Researcher: The site on the ribonuclease VapC poses a mixed chemical problem: long, positively charged arginines lie among aliphatic side chains and acidic groups, and a binder has to accommodate them all.

The target sequence is: MPADHERGLLDTNVLILRSRIEPAQLPREMAICAITLAELSAGVHLVSGDDADARSERARRLTVLQQVEHEFDSLPFDDAAARAFGRISAAVLDAGRTPRRRVAHLMIAAVAATHRLPLFTTNPDDFTGLAGIVDVVAIDHP

The starting nanobody is: QVQLVESGGGLVQAGGSLRLSCAASGSTSSILEWGWYRQAPGKQRELVAAIDTGGDIDYADSVKGRFTLSRDNAKNTVYLQMNSLKPEDTAVYYCNVEDYLDYWGQGTQVTVSS

Predicted complex (target, then binder):
Amino acid sequence: MPADHERGLLDTNVLILRSRIEPAQLPREMAICAITLAELSAGVHLVSGDDADARSERARRLTVLQQVEHEFDSLPFDDAAARAFGRISAAVLDAGRTPRRRVAHLMIAAVAATHRLPLFTTNPDDFTGLAGIVDVVAIDHP
Amino acid sequence: QVQLVESGGGLVQAGGSLRLSCAASGSTSSILEWGWYRQAPGKQRELVAAIDTGGDIDYADSVKGRFTLSRDNAKNTVYLQMNSLKPEDTAVYYCNVEDYLDYWGQGTQVTVSS
Repeated sequence: MPADHERGLLDTNVLILRSRIEPAQLPREMAICAITLAELSAGVHLVSGDDADARSERARRLTVLQQVEHEFDSLPFDDAAARAFGRISAAVLDAGRTPRRRVAHLMIAAVAATHRLPLFTTNPDDFTGLAGIVDVVAIDHP
Repeated sequence: QVQLVESGGGLVQAGGSLRLSCAASGSTSSILEWGWYRQAPGKQRELVAAIDTGGDIDYADSVKGRFTLSRDNAKNTVYLQMNSLKPEDTAVYYCNVEDYLDYWGQGTQVTVSS
């Protein structure tokens, strides 16, 4: 495992906001996983309507997805991550929370746990109770 | 591309009520969830209440039965009705919306005096 945040897995928010985040808060090497690509891809389709604003926003989101796909080789959500997700879900329940809320964030955490990468997030509250499973690094929302 | 404006905070005596509002503007057609979070001095920010597009509401155990979250889709606004307020409810309350990104408001202070 990295001793000094040489490498870290970003949640989707941190990835998108990274140019506005102080570099000292970020790992030297930034990684993402396939769940982030899934969120970005789904995000294109969340924009409703066919007016000029909707078309412009969908185009903007598609551009972001394409840039991220060009820049990163994403880590897969594989069988090991699926097993880690089960343990993470149990820990969330033990902390008095429901794992079904913000499921994508917990799946990202599962990939981070599998690769023993710190998880960089603007939403550390989503990961309460995961000490010992994943190292969560809180980023101040810019 | 969402801007959030909270209002309705203030100073209130224990047992009193406040109603917080959060109005969203900008690209609001893709919002999946609205939430209220709070942060007391020296504590982590915690979820208070959240409502998804299907109308399912999730409350923190500490506020169940005292706080009610509601949404006015026509005004792109959510409300948090806070009744039977206690000194431990003192915190900055933040509005959050999620589409594929998280957007946060500036926060509104709620102070409950004993």

How do the two meet?

Modeller: With each chain numbered sequentially, the binder's CDR1 lies against target Leu46, while its CDR3 reaches target Asn13, Ile16, Leu40, Arg61 and Arg102. CDR2 and the framework add further contacts. All structures and outcomes here come from computational prediction and scoring of the interface, and none is confirmed by experiment. Each round mutates the parent, meaning the best design so far.

Researcher: What does Asp102→Leu do in the binder's CDR3?

Modeller: It is level with the parent by the score, so Asp stays. The salt bridge to target Arg102 and hydrogen bond to Asn123 give way to packing against Arg102, His105 and Asn123, while the backbone bond to Asn13 survives. The new packing may offset the lost polar contacts.

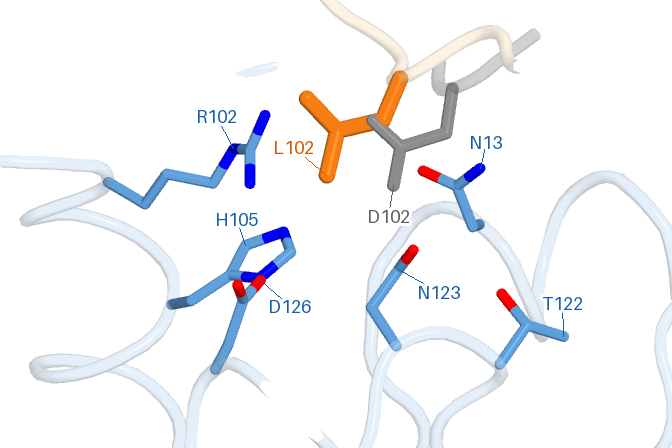
Binder Asp102→Leu, with the old side chain gray, the new one orange and target residues, including Asn13, Arg102, His105 and Asn123, blue. Dashes in these pictures mark polar contacts in a single prediction; the text goes by what most predictions agree on, which may be fewer bonds.

Researcher: And Asn96→Met/Tyr100→Trp, both in CDR3?

Modeller: The modelled interaction gets stronger, and this becomes the parent. Trp keeps tyrosine's contacts with target Leu40, Gly43 and Arg61 and adds Ile16 and Val64. Met loses asparagine's hydrogen bond to target Arg102 and only grazes the surface. The larger ring plausibly covers more nonpolar area, but this round cannot separate the mutations.

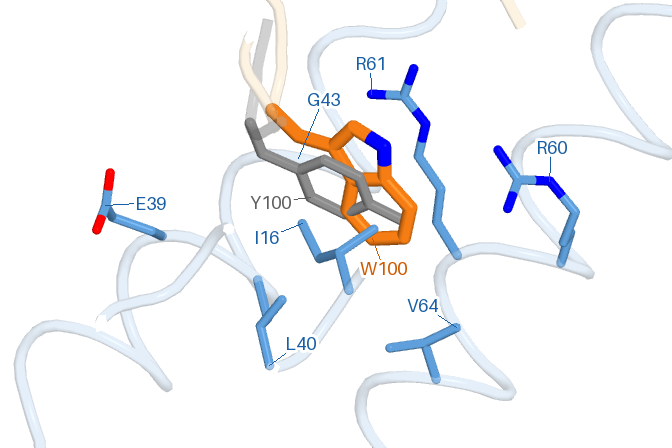
Binder Tyr100→Trp with target Ile16, Leu40, Gly43, Arg61 and Val64.

Researcher: What about Tyr103→Asn, at the end of CDR3?

Modeller: It is inferior by the score and is dropped. Neither residue touches the target consistently, so direct contacts don't explain it. Other contacts shift, and binder Asp102 loses its backbone bond to target Asn13, which suggests an indirect effect on the loop.

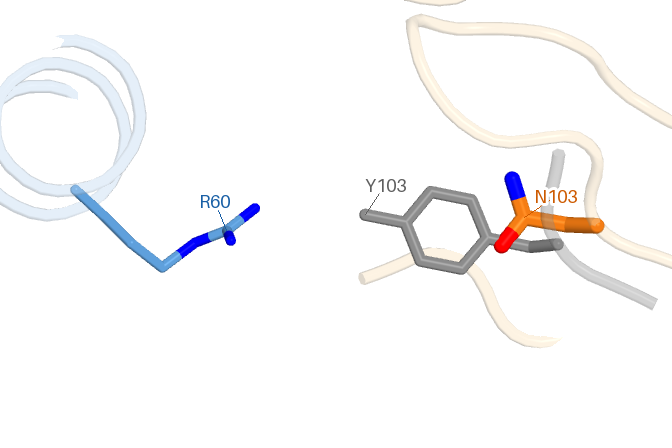
Binder Tyr103→Asn with target Arg60.

Researcher: How does Leu101→Ile fare in the same loop?

Modeller: It is superior by the score and is carried forward. Leu touches target Ile16 and Leu17, Ile only Ile16. Elsewhere, binder Gln1 meets target Arg60, and binder Arg45 bonds to the backbone of target Thr122. Branching nearer the backbone may seat the loop differently, though the local contacts don't explain the gain.

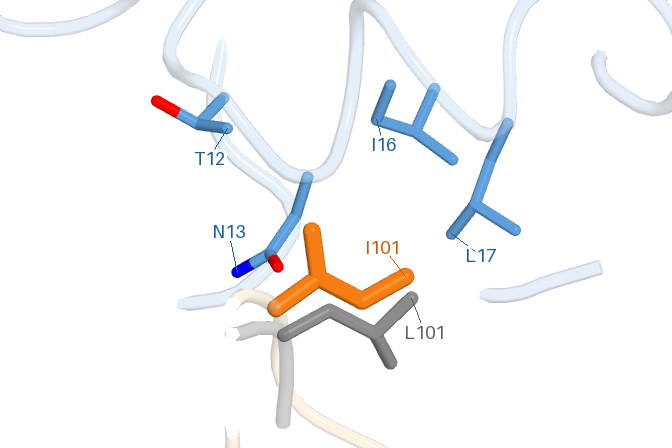
Binder Leu101→Ile with target Asn13, Ile16 and Leu17.

Researcher: What if Met96→Asn restores the original CDR3 residue?

Modeller: The score is essentially unchanged, and the parent keeps Met. Met only brushes target Arg102, and Asn now has no lasting contact. This points to binder Trp100 as the likelier source of the earlier paired gain.

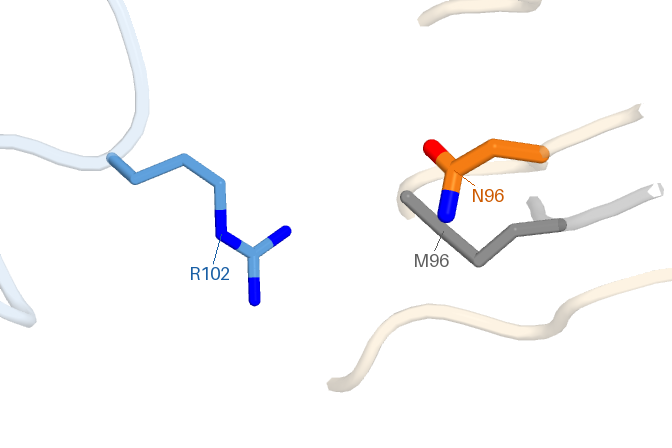
Binder Met96→Asn with target Arg102.

Researcher: What comes of Ser29→Asp/Asp102→Phe, in CDR1 and CDR3?

Modeller: The modelled interaction gets weaker, so neither is kept. Binder position 29 loses its hydrogen bonds to target Ser48. Phe lies against target Asn13, Arg102, His105 and Asn123, but cannot supply aspartate's salt bridge or side-chain hydrogen bonds. Either mutation could be responsible.

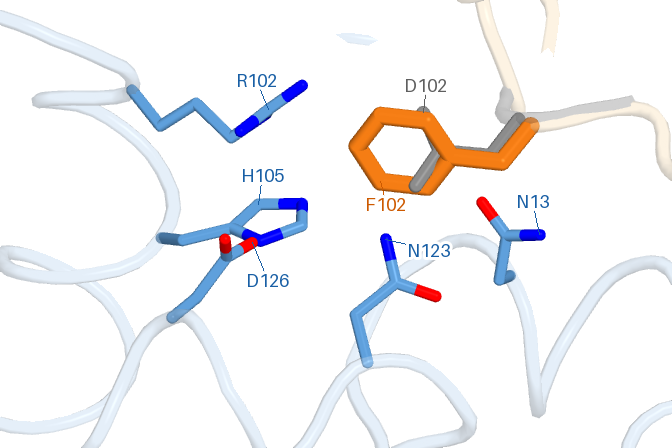
Binder Asp102→Phe with target Asn13, Arg102, His105 and Asn123.

Researcher: And Asp99→Ser in CDR3?

Modeller: By the score it is inferior, and Asp stays. Asp forms a salt bridge with target Arg61, which the short, neutral serine hardly reaches. Losing that charge pair is the likely cost.

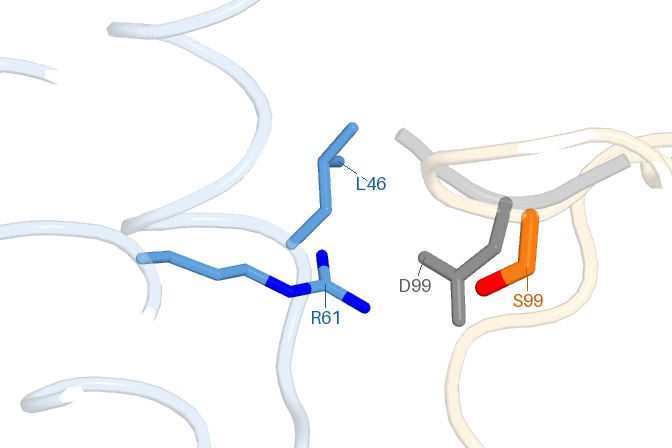
Binder Asp99→Ser with target Leu46 and Arg61.

Researcher: What happens with Ile101→Glu in CDR3?

Modeller: This weakens the modelled interaction, so Ile remains. Glu still touches target Ile16 and gains a salt bridge to Arg60, but binder Leu32 loses target Leu46, and binder Asp102 loses a hydrogen bond to target Asn13. The new bridge may not repay the cost of stripping water from a carboxylate beside a nonpolar patch.

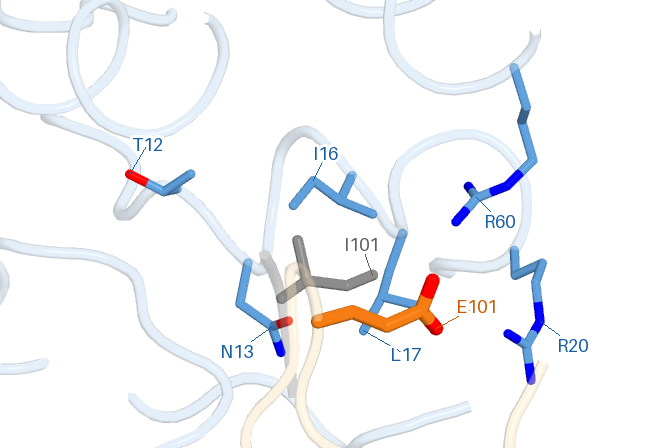
Binder Ile101→Glu with target Ile16, Leu17 and Arg60.

Researcher: Over in CDR1, what does Ser30→Val do?

Modeller: It comes out superior by the score and becomes the parent. Ser rests against target Leu46 and Val47 and hydrogen-bonds to Arg61, whereas Val makes a backbone-to-backbone bond with Leu46. Binder Thr28 also gains backbone bonds to target Ser48, and binder Ser29 settles against Leu46. The benefit seems to come from how the whole loop sits.

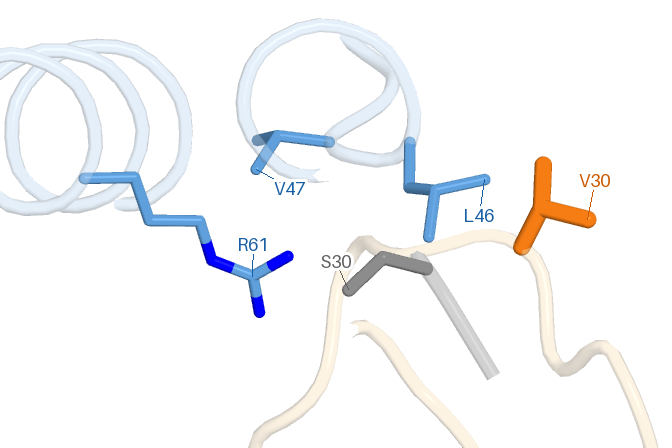
Binder Ser30→Val with target Leu46, Val47 and Arg61.

Researcher: How about Met96→Asp/Trp100→Val in CDR3?

Modeller: The modelled interaction gets much weaker, and the pair is discarded. Val retains target Leu40 and Gly43 but loses Arg61 and Val64. Asp has no stable partner, where Met had only a glancing one, and binder Arg45 loses its salt bridge to target Asp125. Removing the large ring is a plausible cause, although it is not isolated here.

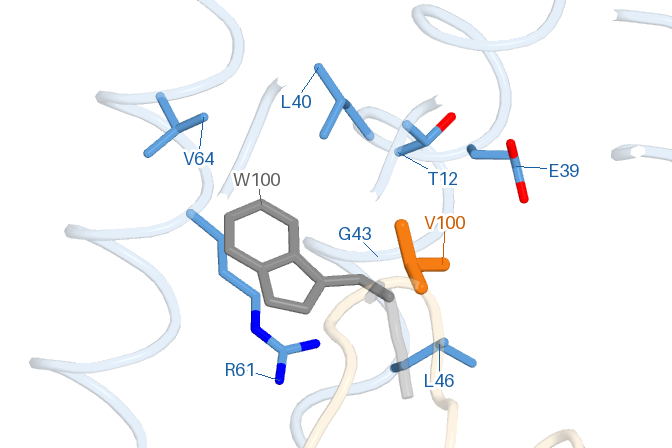
Binder Trp100→Val with target Leu40, Gly43, Arg61 and Val64.

Researcher: And Ser29→Ile in CDR1?

Modeller: That is inferior by the score, so Ser stays. In this parent, Ser touches target Leu46 and hydrogen-bonds to Arg61. Ile has no hydroxyl and only skims those residues and Ser48, suggesting that a small polar group fits better.

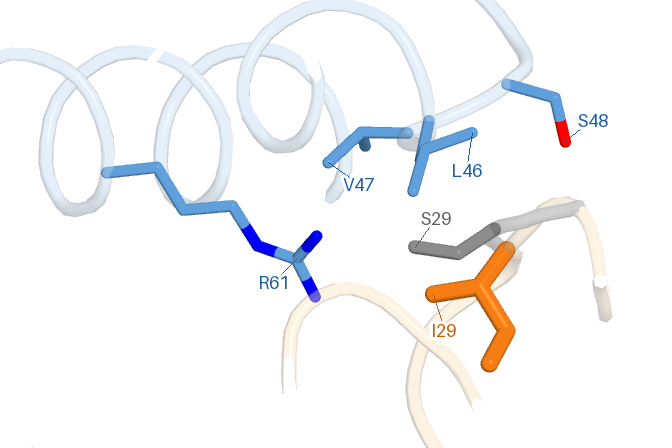
Binder Ser29→Ile with target Leu46, Ser48 and Arg61.

Researcher: What is the result of Trp100→Glu in CDR3?

Modeller: It is far inferior by the score, and Trp is retained. Glu forms salt bridges with target Arg60 and Arg61 and touches Ile16, but gives up Leu40, Gly43 and Val64. Despite the surrounding arginines, this spot appears to favor broad nonpolar coverage over charge pairing.

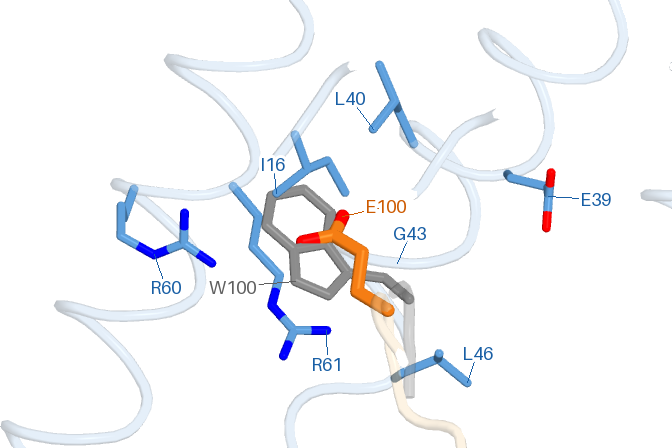
Binder Trp100→Glu with target Ile16, Leu40, Gly43, Arg60 and Arg61.

Researcher: What about Asp102→Asn in that loop?

Modeller: The modelled interaction weakens, and the parent stands. Asn preserves the hydrogen bonds to target Asn13 and Asn123, but loses the salt bridge to Arg102 and the packing against Asn13. Since the two side chains are so alike in shape, the missing charge is the likely reason.

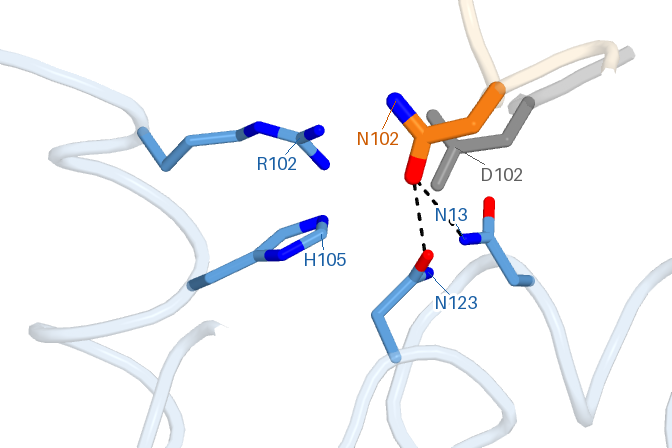
Binder Asp102→Asn with target Asn13, Arg102 and Asn123.

Researcher: How does Leu32→Phe do in CDR1?

Modeller: It is inferior by the score and is not kept. Both side chains contact target Leu46, so the ring finds no new partner, while binder Ser29 loses its own contact with Leu46. The added bulk may nudge the loop aside.

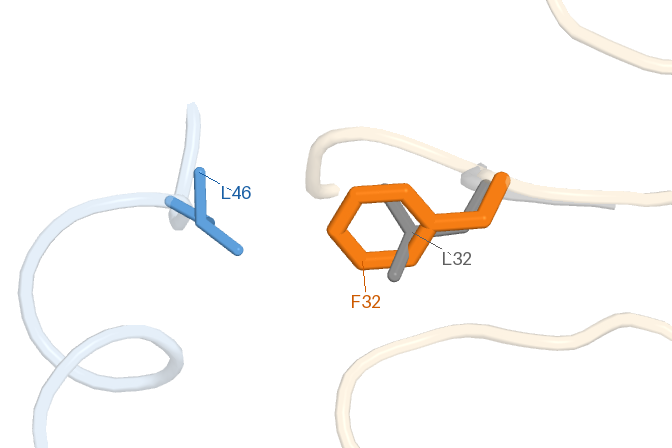
Binder Leu32→Phe with target Leu46.

Researcher: And Val30→Trp, also in CDR1?

Modeller: The modelled interaction becomes far weaker, so Val stays. Trp reaches target Leu46, Val47, Ala54 and Glu57, but the backbone bond to Leu46 disappears. So do binder Thr28's bonds to target Ser48 and binder Ser29's packing on Leu46. The ring apparently gains its contacts by displacing the loop's backbone.

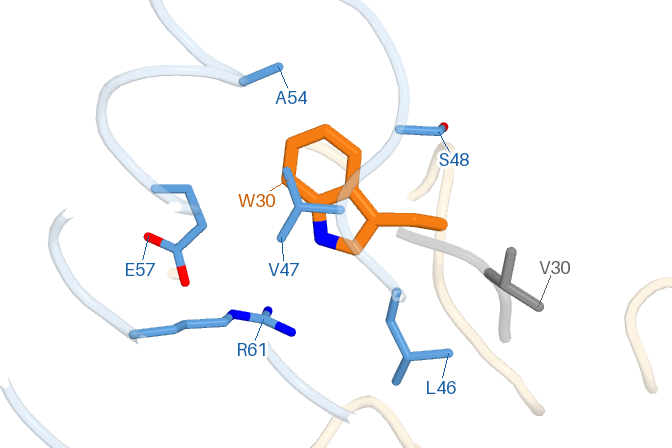
Binder Val30→Trp with target Leu46, Val47, Ser48, Ala54 and Glu57.

Researcher: What does Glu98→Ser do in CDR3?

Modeller: It roughly ties by the score, and the parent keeps Glu. Glu forms a salt bridge with target Arg102 but also sits near the negative Glu39, while Ser makes no persistent contact. Removing an attraction and a repulsion together may leave little net change.

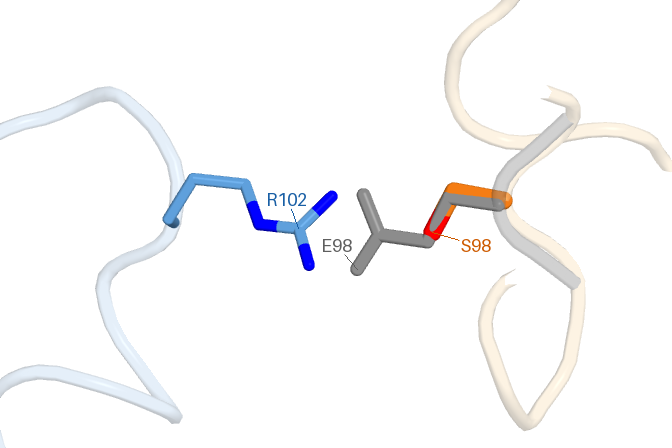
Binder Glu98→Ser with target Arg102.

Researcher: And Asp102→Thr in CDR3?

Modeller: By the score it is inferior, and Asp remains. Thr hydrogen-bonds to target Asn13, Arg102 and Asn123, but forms no salt bridge. Like Asn, it loses the charge without gaining the packing that may have compensated with Leu in the starting design.

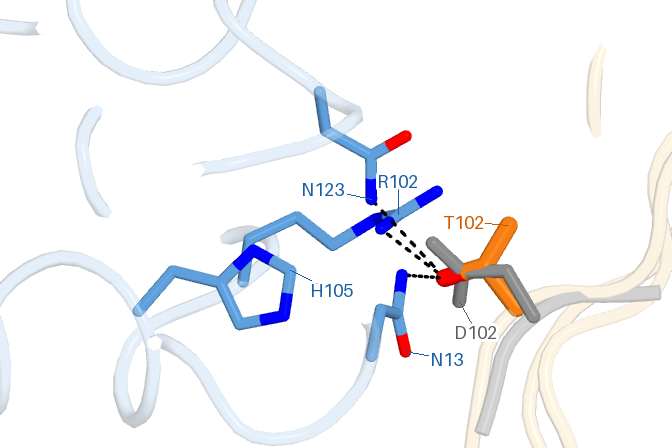
Binder Asp102→Thr with target Asn13, Arg102 and Asn123.

Researcher: What about Asp99→Glu in the same loop?

Modeller: The modelled interaction holds about steady, so the parent is unchanged. Either acid forms the salt bridge with target Arg61. Taken with the serine result, this suggests that charge matters more here than length.

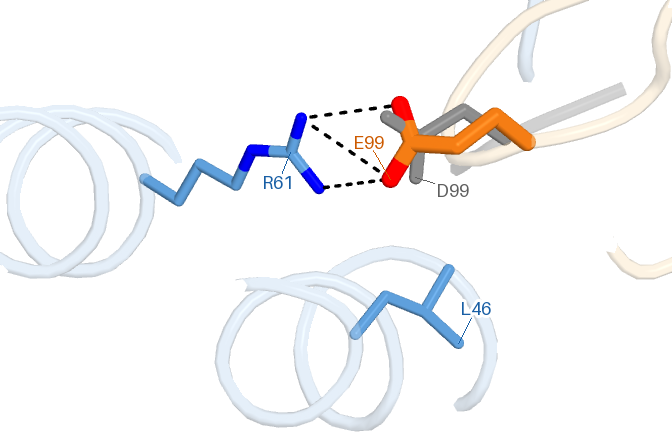
Binder Asp99→Glu with target Leu46 and Arg61.

Researcher: Which design is best overall?

Modeller: The one carrying Ser30→Val/Asn96→Met/Tyr100→Trp/Leu101→Ile. It is far superior to the start by the score, and its interface is predicted with moderate confidence.

Its sequence is: QVQLVESGGGLVQAGGSLRLSCAASGSTSVILEWGWYRQAPGKQRELVAAIDTGGDIDYADSVKGRFTLSRDNAKNTVYLQMNSLKPEDTAVYYCMVEDWIDYWGQGTQVTVSS

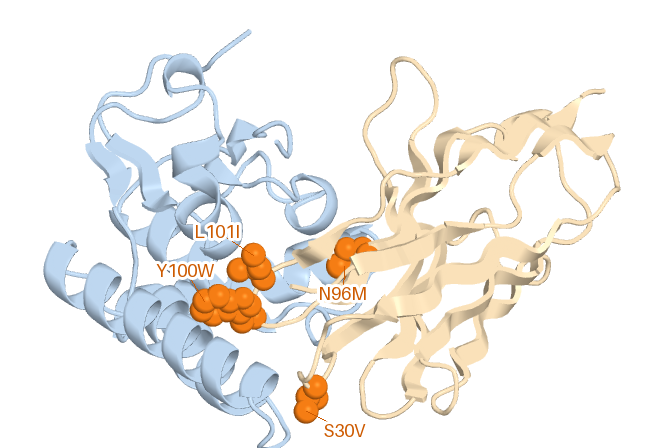
The whole final complex, with the target pale blue, the binder pale orange and the side chains that differ from the start as orange spheres.

Researcher: So what does this target want from a binder?

Modeller: The predictions favor a CDR3 with a nonpolar centre flanked by acids. Binder position 100 prefers a large aromatic, Trp, over target Leu40, Gly43, Arg61 and Val64, and binder position 101 prefers Ile against target Ile16. On one side, Asp or Glu at binder 99 pairs with target Arg61. On the other, binder Asp102 engages target Asn13, Arg102 and Asn123. Neutral polar replacements fall short there, although Leu matches it in the starting design. Binder positions 96 and 98 appear more tolerant.

In CDR1, the predictions favor modest side chains, Ser29, Val30 and Leu32, with the loop's backbone bonded to target Leu46 and Ser48. They also favor keeping binder Tyr103, despite its lack of steady contact. They argue against extra bulk in CDR1, and against trading the nonpolar residues at binder 100 and 101 for acids, even when those acids reach a target arginine.